Interviewer: The target is a polymerase beta nucleotidyltransferase domain-containing protein from unclassified Spirochaetota, possibly just one domain of it: MLNYSIDFDYEKKYLEILKNIILFKCKDTNCKIFLFGSRARQKYRRDSDYDIGFENIDKKTFLKLKWDIEIEIEESIVPHSIDLINFDEADNNFKKYALKDIIVWKN

The starting design is a 69-residue minibinder: QSLVELVEAIKNGSSEQQKIRLNRLLEEARKSGKLSKALERMFERLASSDEFEDFFEFFIDFVKRREQR

Backbone model:
């Protein structure tokens, strides 16, 4: 019980840091941003990746943000691997599967 | 001479000349040990970019933000 409670607080802390970095970097965009994958489906382990999806963003702007976000997160206390995916360029079959269970962060 | 000034001097010339000078600056900075990992990674991403000119101003801004730290 105590170890589970500590682990939950740690996971919530990392999620908030990650989310705040991404939303701040993207604040001047009109893109949609959402969590997907195992963390959105609530089927994840403590060390599972964070999968972050983007829609309504042009390729060059996405690459600049991705580079900036990745470096900021690498320098943070967040220990997880982060996967940033531009859904405007993703395969349609992948999108159909991934979009079934998402948590929207920004519209 | 600051890193911002060195990078801004690269703006002169064609994009091919800019890439050559950027790679030279990166190599010199690596030898001196004065380049942070974050700057080195951003240098490498810029140098490998297909559309170097579109990303160069973003890179200058990135360097400026780092010098303020």
């Amino acid at each position: 019980m105590l170890n589970y409670s500590i682990d939950f607080d740690y996971e919530k802390k990392y999620l908030e840091i990650l989310k705040n970095i991404i939303l701040f970097k993207c604040k001047d965009t009109n893109c949609k941003i959402f969590l997907f994958g195992s963390r959105a489906r609530q089927k994840y382990r403590r060390d599972s990746d964070y999968d972050i999806g983007f829609e309504n963003i042009d390729k060059k702007t996405f690459l600049k943000l991705k580079w900036d976000i990745e470096i900021e997160i690498e320098e943070s206390i967040v220990p997880h691997s982060i996967d940033l995916i531009n859904f405007d360029e993703a395969d349609n079959n992948f999108k159909k599967y991934a979009l079934k269970d998402i948590i929207v962060w920004k519209n | 001479q600051s890193l911002v000034e060195l990078v801004e001097a690269i703006k002169n010339g064609s994009s091919e000349q800019q890439k050559i000078r950027l790679n030279r600056l990166l190599e010199e900075a690596r030898k001196s040990g004065k380049l942070s990992k974050a700057l080195e990674r951003m240098f490498e991403r810029l140098a490998s970019s297909d559309e170097f000119e579109d990303f160069f101003e973003f890179f200058i801004d990135f360097v400026k933000r780092r010098e303020q730290r």

How does it sit?

Designer: Its third and fourth helices lie against a helical stretch of the target. Binder residues M42, F55 and F62 cover the target's hydrophobic W67 and I71, with salt bridges on either side. Every structure and binding effect we discuss is computed rather than measured. Each candidate is built on and compared with the reference, the best design so far.

Interviewer: The binder's F55 rests against target K60, L63, K64 and W67, and its F62 against I71. Would F55Y with F62V be a gain or a loss?

Designer: A large predicted loss, with no reliable pose. The added hydroxyl may be awkward to bury, or valine may cover too little.

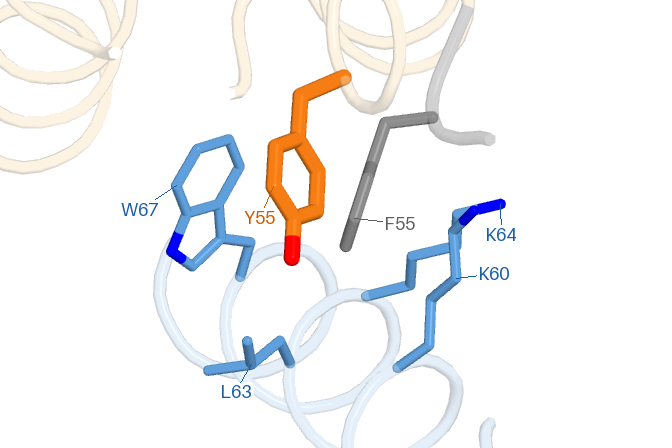
Binder edit F55Y, old side chain gray and new orange, beside target K60, L63, K64 and W67 in blue. Each close-up shows one of several predicted models, with close polar atoms joined by dashes; the discussion ignores those that don't recur across predictions.

Interviewer: Does F55Y cost us anything alongside R66W, which replaces a binder arginine paired with target E75?

Designer: Yes, predicted binding is weaker. The placement is uncertain, but tryptophan cannot keep that salt bridge, which may contribute.

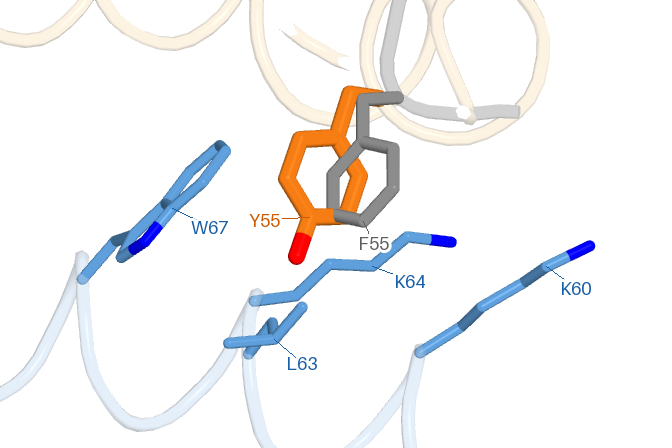
F55Y overlaid on the reference pose, with target K60, L63, K64 and W67.

Interviewer: Binder L46 only grazes target W67. How's binding affected by L46M with R66W?

Designer: Negatively, and strongly so in the prediction. Without a dependable pose, I can't separate the more flexible methionine from the missing charge.

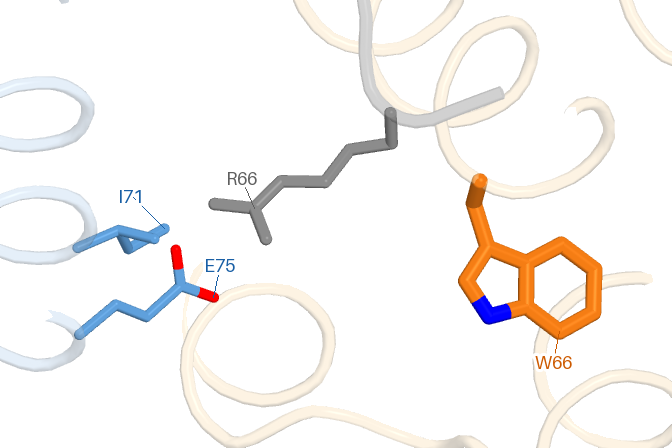
R66W overlaid on the reference pose, with target I71 and E75.

Interviewer: Binder E51 pairs with target K60, as binder R66 does with E75. Would E51K with R66L be a gain or a loss?

Designer: A large computed loss, and no clear pose. Both salt bridges are given up, and the new lysine may repel target K60.

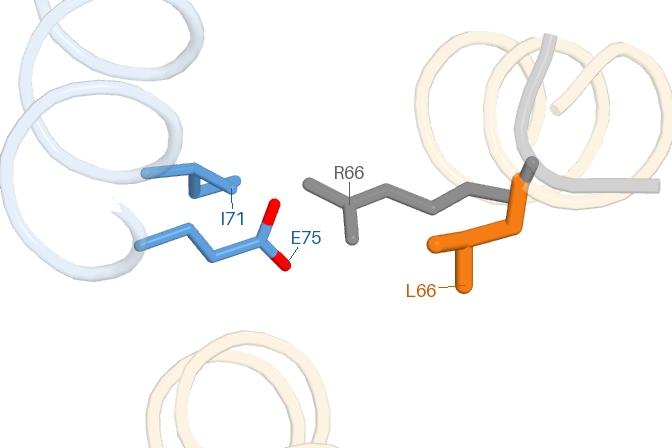
R66L beside target I71 and E75.

Interviewer: Binder R45 lies against target W67, hydrogen-bonds to its backbone and pairs with target E70. Does R45E cost anything with E51D, which shortens the partner of target K60?

Designer: Yes, modelled binding drops. No settled pose shows whether the reversed charge or the shorter reach is responsible.

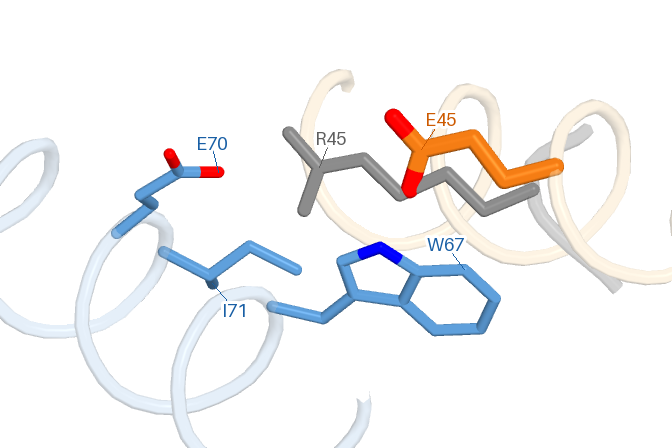
R45E overlaid on the reference pose, with target W67, E70 and I71.

Interviewer: Binder M42 touches target W67 and I71, while binder F58 lies along target K64 and D68. How's binding affected by M42V with F58W?

Designer: Negatively, as predicted here, with the placement unresolved. Shrinking one side chain while enlarging another might spoil the fit around target W67.

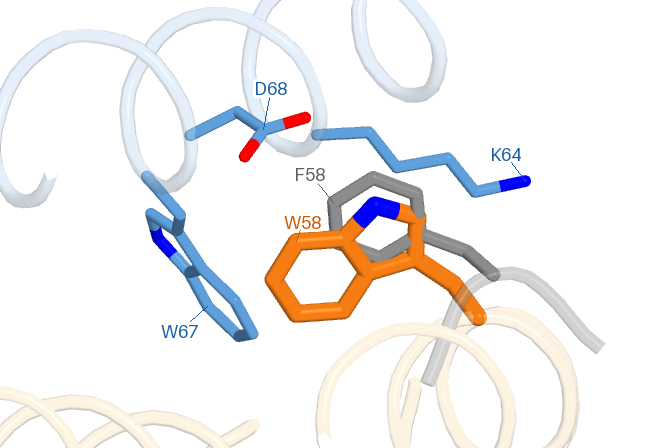
F58W beside target K64, W67 and D68.

Interviewer: Take the binder's contacts with target W67 and E75 again. Would M42I, F55Y and R66W together be a gain or a loss?

Designer: A predicted loss, with no trustworthy pose. Adding isoleucine doesn't rescue the F55Y and R66W pair.

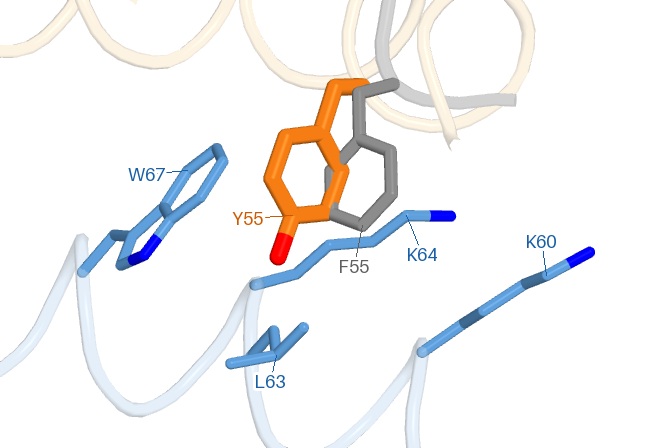
F55Y overlaid on the reference pose, among target K60, L63, K64 and W67.

Interviewer: Binder A38 brushes target I71 and E75, and binder R69 pairs with E75. Do A38V and R69Q cost anything when combined with F58H, beside target K64 and D68?

Designer: Yes, a great deal of predicted binding. Bulk, charge and ring polarity all change, and there is no firm pose to tell their effects apart.

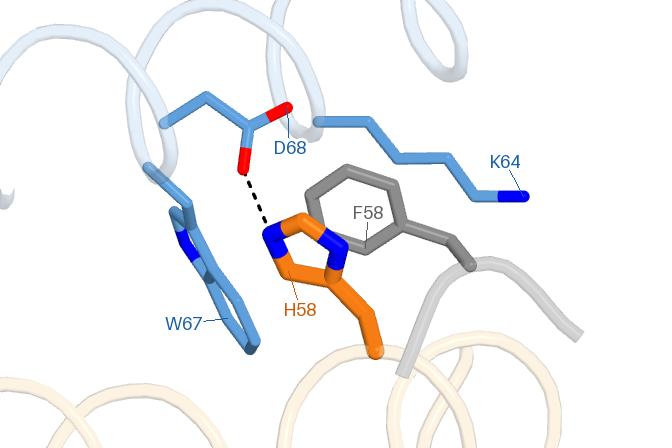
F58H beside target K64, W67 and D68.

Interviewer: Binder R65 pairs with target D68 but sits near the like-charged target K25. How's binding affected by R65M plus F55A, at the ring against target L63 and W67?

Designer: Very negatively in the computation, with no clear placement. Alanine probably leaves a hollow where the ring sits, and methionine forfeits the salt bridge.

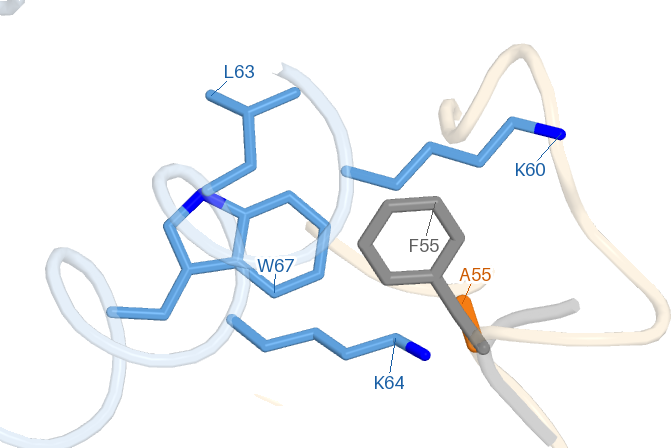
F55A overlaid on the reference pose, with target K60, L63, K64 and W67.

Interviewer: In the reference, R45 meets target W67 and E70, F62 meets target I71, and R66 meets target E75. Would R45E, F62V and R66W be a gain or a loss?

Designer: A predicted gain, and this candidate becomes the reference. The pose shifts. Binder E45 pairs with target K66 and hydrogen-bonds to W67, binder V62 skims target D68 and I71, and binder W66 has no consistent partner. The binder's S36 and K37 backbone now hydrogen-bond to target E74, and its A38 meets I71.

The binder gives up its R41 bridge to E74, its M42 contact with I71 and its D54 backbone bond to K64. Each edit also appears in a losing candidate, so the benefit may depend on the combination and its new seating.

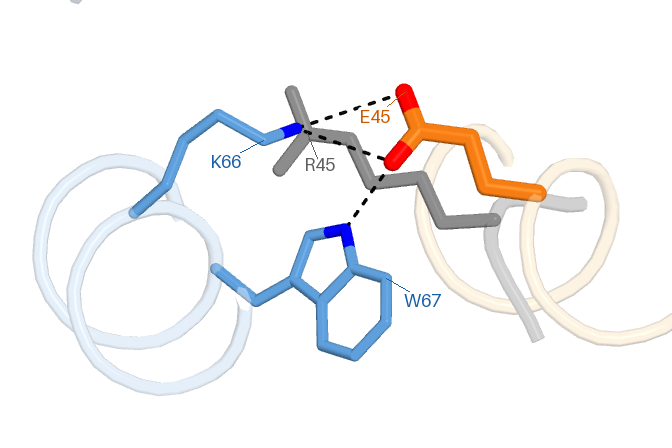
R45E with the two binders superimposed, beside target K66 and W67.

Interviewer: Now binder A38 touches target I71 and E74, binder M42 touches W67, and binder E51 has no regular partner. Do A38V, M42I and E51D cost anything?

Designer: Yes, predicted binding falls. The valine meets target E70, I71 and E74, the isoleucine W67 and I71, and the aspartate K60. Binder V62 also settles against I71. However, binder K37 loses its backbone bond to target E74, so extra bulk next door may disturb a useful close approach.

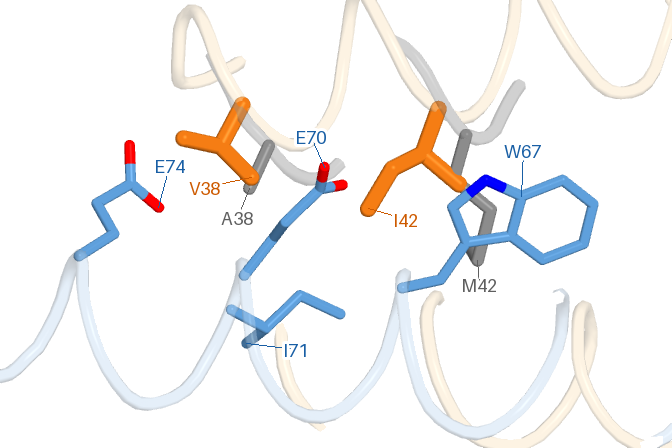
A38V and M42I beside target W67, E70, I71 and E74.

Interviewer: Binder R41 pairs with target E70, next to the M42 contact with target W67. How's binding affected by R41G with M42Y?

Designer: Negatively, by a wide predicted margin, and the pose is undetermined. Glycine removes the bridge and may loosen the helix, while tyrosine could crowd the interface.

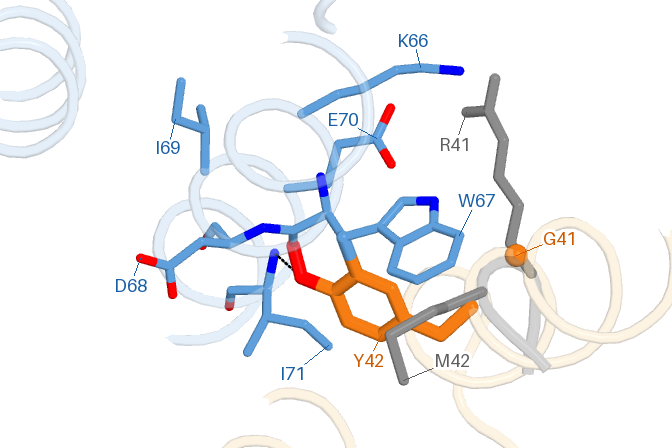
M42Y and R41G beside target residues K66 through I71.

Interviewer: Binder A38 sits against target I71 and E74, binder L46 against W67, and binder R69 pairs with E75. Would A38E, L46A and R69Q be a gain or a loss?

Designer: A large modelled loss, without a reliable pose. Glutamate may be repelled by this acidic part of the target, and the other edits remove hydrophobic surface and a complementary charge.

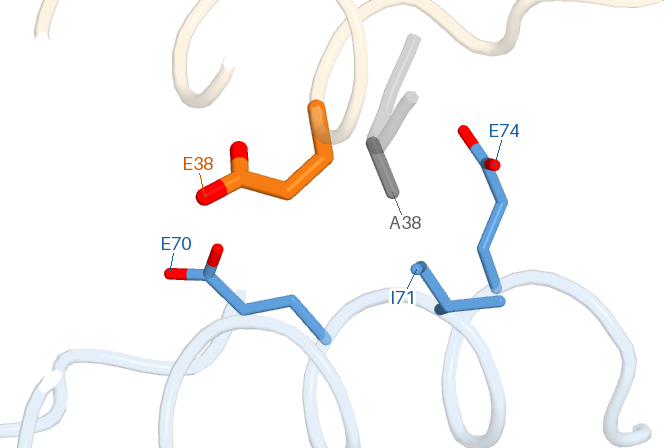
A38E overlaid on the reference pose, with target E70, I71 and E74.

Interviewer: The binder's loop residue S36 hydrogen-bonds to target E74. Does S36Y cost anything together with M42I, over target W67?

Designer: Yes, predicted binding falls sharply. No clear pose emerges, but tyrosine probably can't put its hydroxyl where the much shorter serine does.

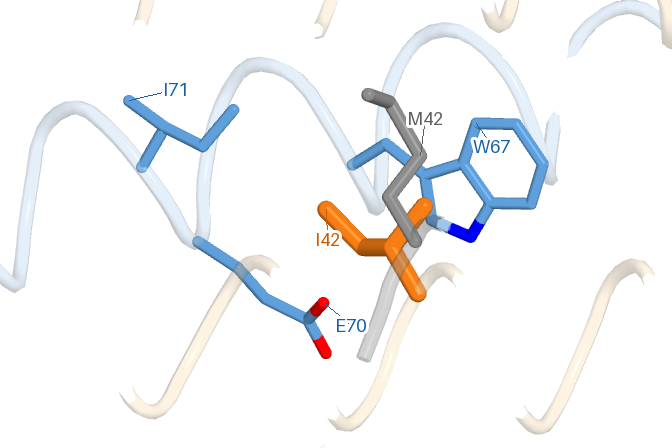
M42I beside target W67, E70 and I71.

Interviewer: Binder F55 still nestles among target K60, L63, K64 and W67, and binder R69 pairs with E75. How's binding affected by F55W with R69K?

Designer: Very negatively in the prediction, with the placement uncertain. Both keep their chemical class, so ring size or the geometry of the charged group may matter.

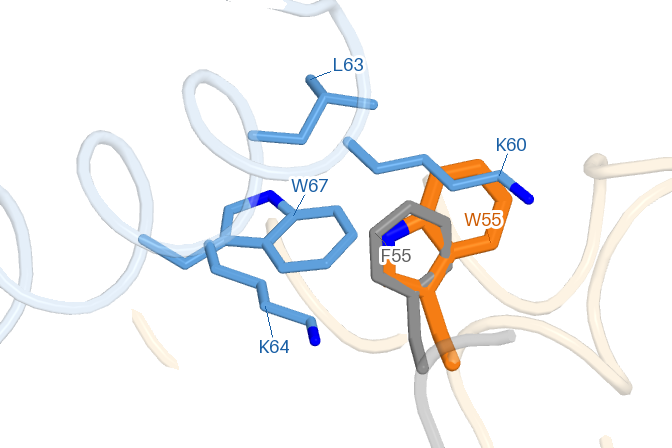
F55W among target K60, L63, K64 and W67.

Interviewer: Binder E45 engages target K66 and W67, while binder E51 lacks a lasting contact. Would E45D with E51K be a gain or a loss?

Designer: A large computed loss, with no settled pose. Aspartate may fall short of those partners, and lysine may be unwelcome near target K60.

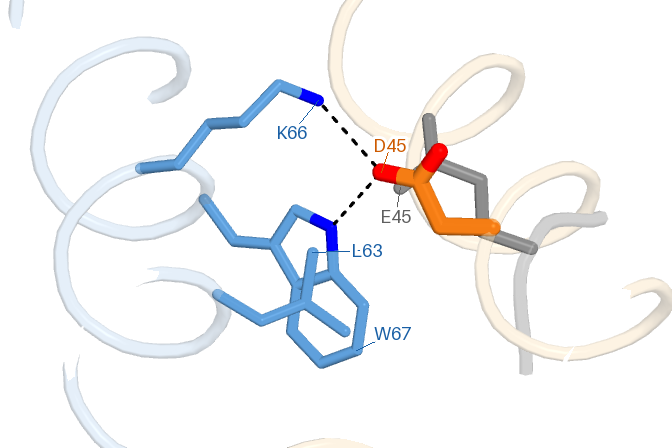
E45D beside target L63, K66 and W67.

Interviewer: Binder M42 rests on target W67, and binder F58 on target K64, W67 and D68. Do M42I and F58H cost anything?

Designer: No, they gain a great deal of predicted binding, and this becomes the reference. Binder I42 covers target W67 and I71. Binder H58 stays against target K64 and hydrogen-bonds to both its backbone and target D68, so a polar ring plausibly suits this spot.

Elsewhere, the binder's E51 pairs with K60 and its F59 reaches W67, though its E45 nears the like-charged E70. It loses the contacts from its A38 to I71 and its D54 to K60 through packing, and its R65 bridge to D68. Both edits also occur in losing candidates, so neither earns the credit alone.

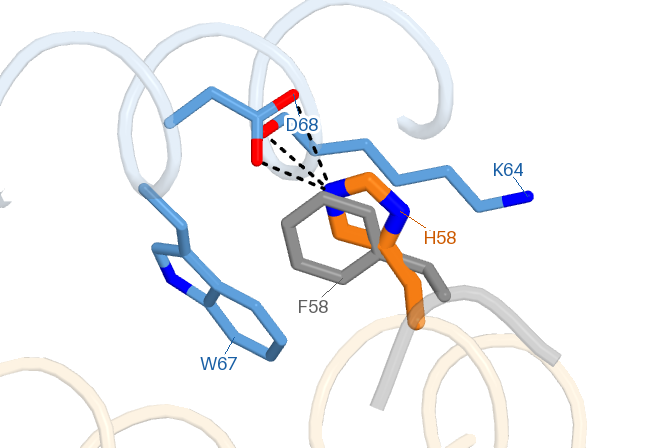
F58H beside target K64, W67 and D68.

Interviewer: Binder S36 and the A38 backbone bond to target E74, that alanine also touches target E70, and binder H58 holds K64 and D68. How's binding affected by S36G, A38Q and H58A?

Designer: Negatively, with a large predicted drop and no dependable pose. Two hydrogen-bonding side chains disappear, and glutamine may not fit where alanine does.

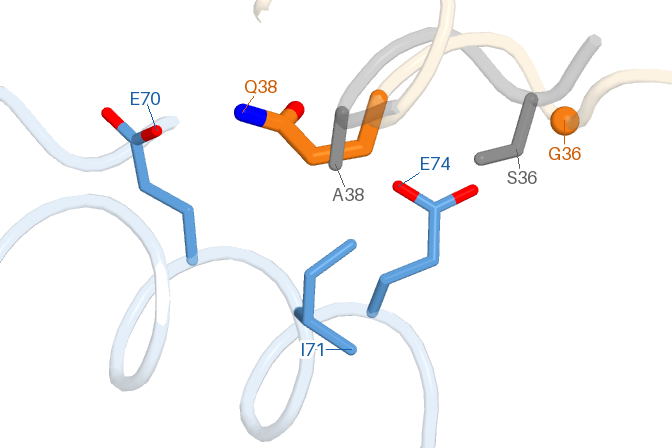
A38Q and S36G beside target E70, I71 and E74.

Interviewer: Which design comes out best overall?

Designer: The one carrying M42I, R45E, F58H, F62V and R66W: QSLVELVEAIKNGSSEQQKIRLNRLLEEARKSGKLSKALERIFEELASSDEFEDFFEHFIDVVKRWEQR

It is predicted to bind far better than the start, and its interface is modelled with confidence.

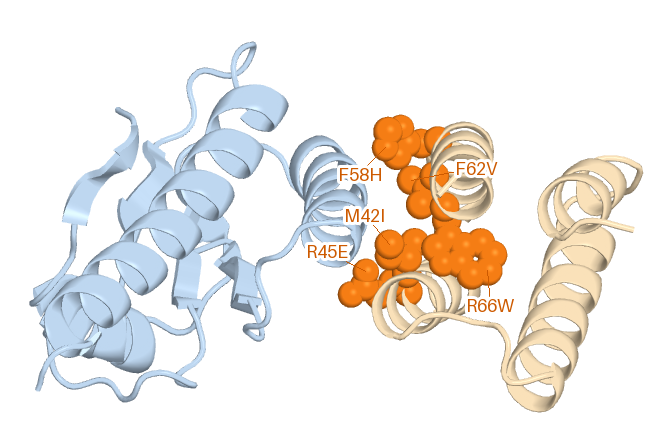
The whole final complex, target pale blue and binder pale orange, with side chains that differ from the start as orange spheres.

Interviewer: What does this target want from a binder?

Designer: The predictions favor hydrophobic cover over target W67 and I71, supplied by binder I42, L46, F55, F59, V62 and W66. Beside that, they favor histidine at binder position 58, bonding to target D68 and the K64 backbone, and small residues at 36 and 38 that let serine and the binder backbone reach target E74.

Around the edge, they favor complementary charges: binder E51 and D54 for target K60, binder E45 for target K66, and binder R41, R65 and R69 for target E70, E72 and E74 respectively.

They argue against replacing the binder's F55, enlarging its A38, or changing its S36, L46, E51 or R69. Those warnings all come from combined edits, and context matters: every edit in the best design also appears in a candidate predicted to lose binding.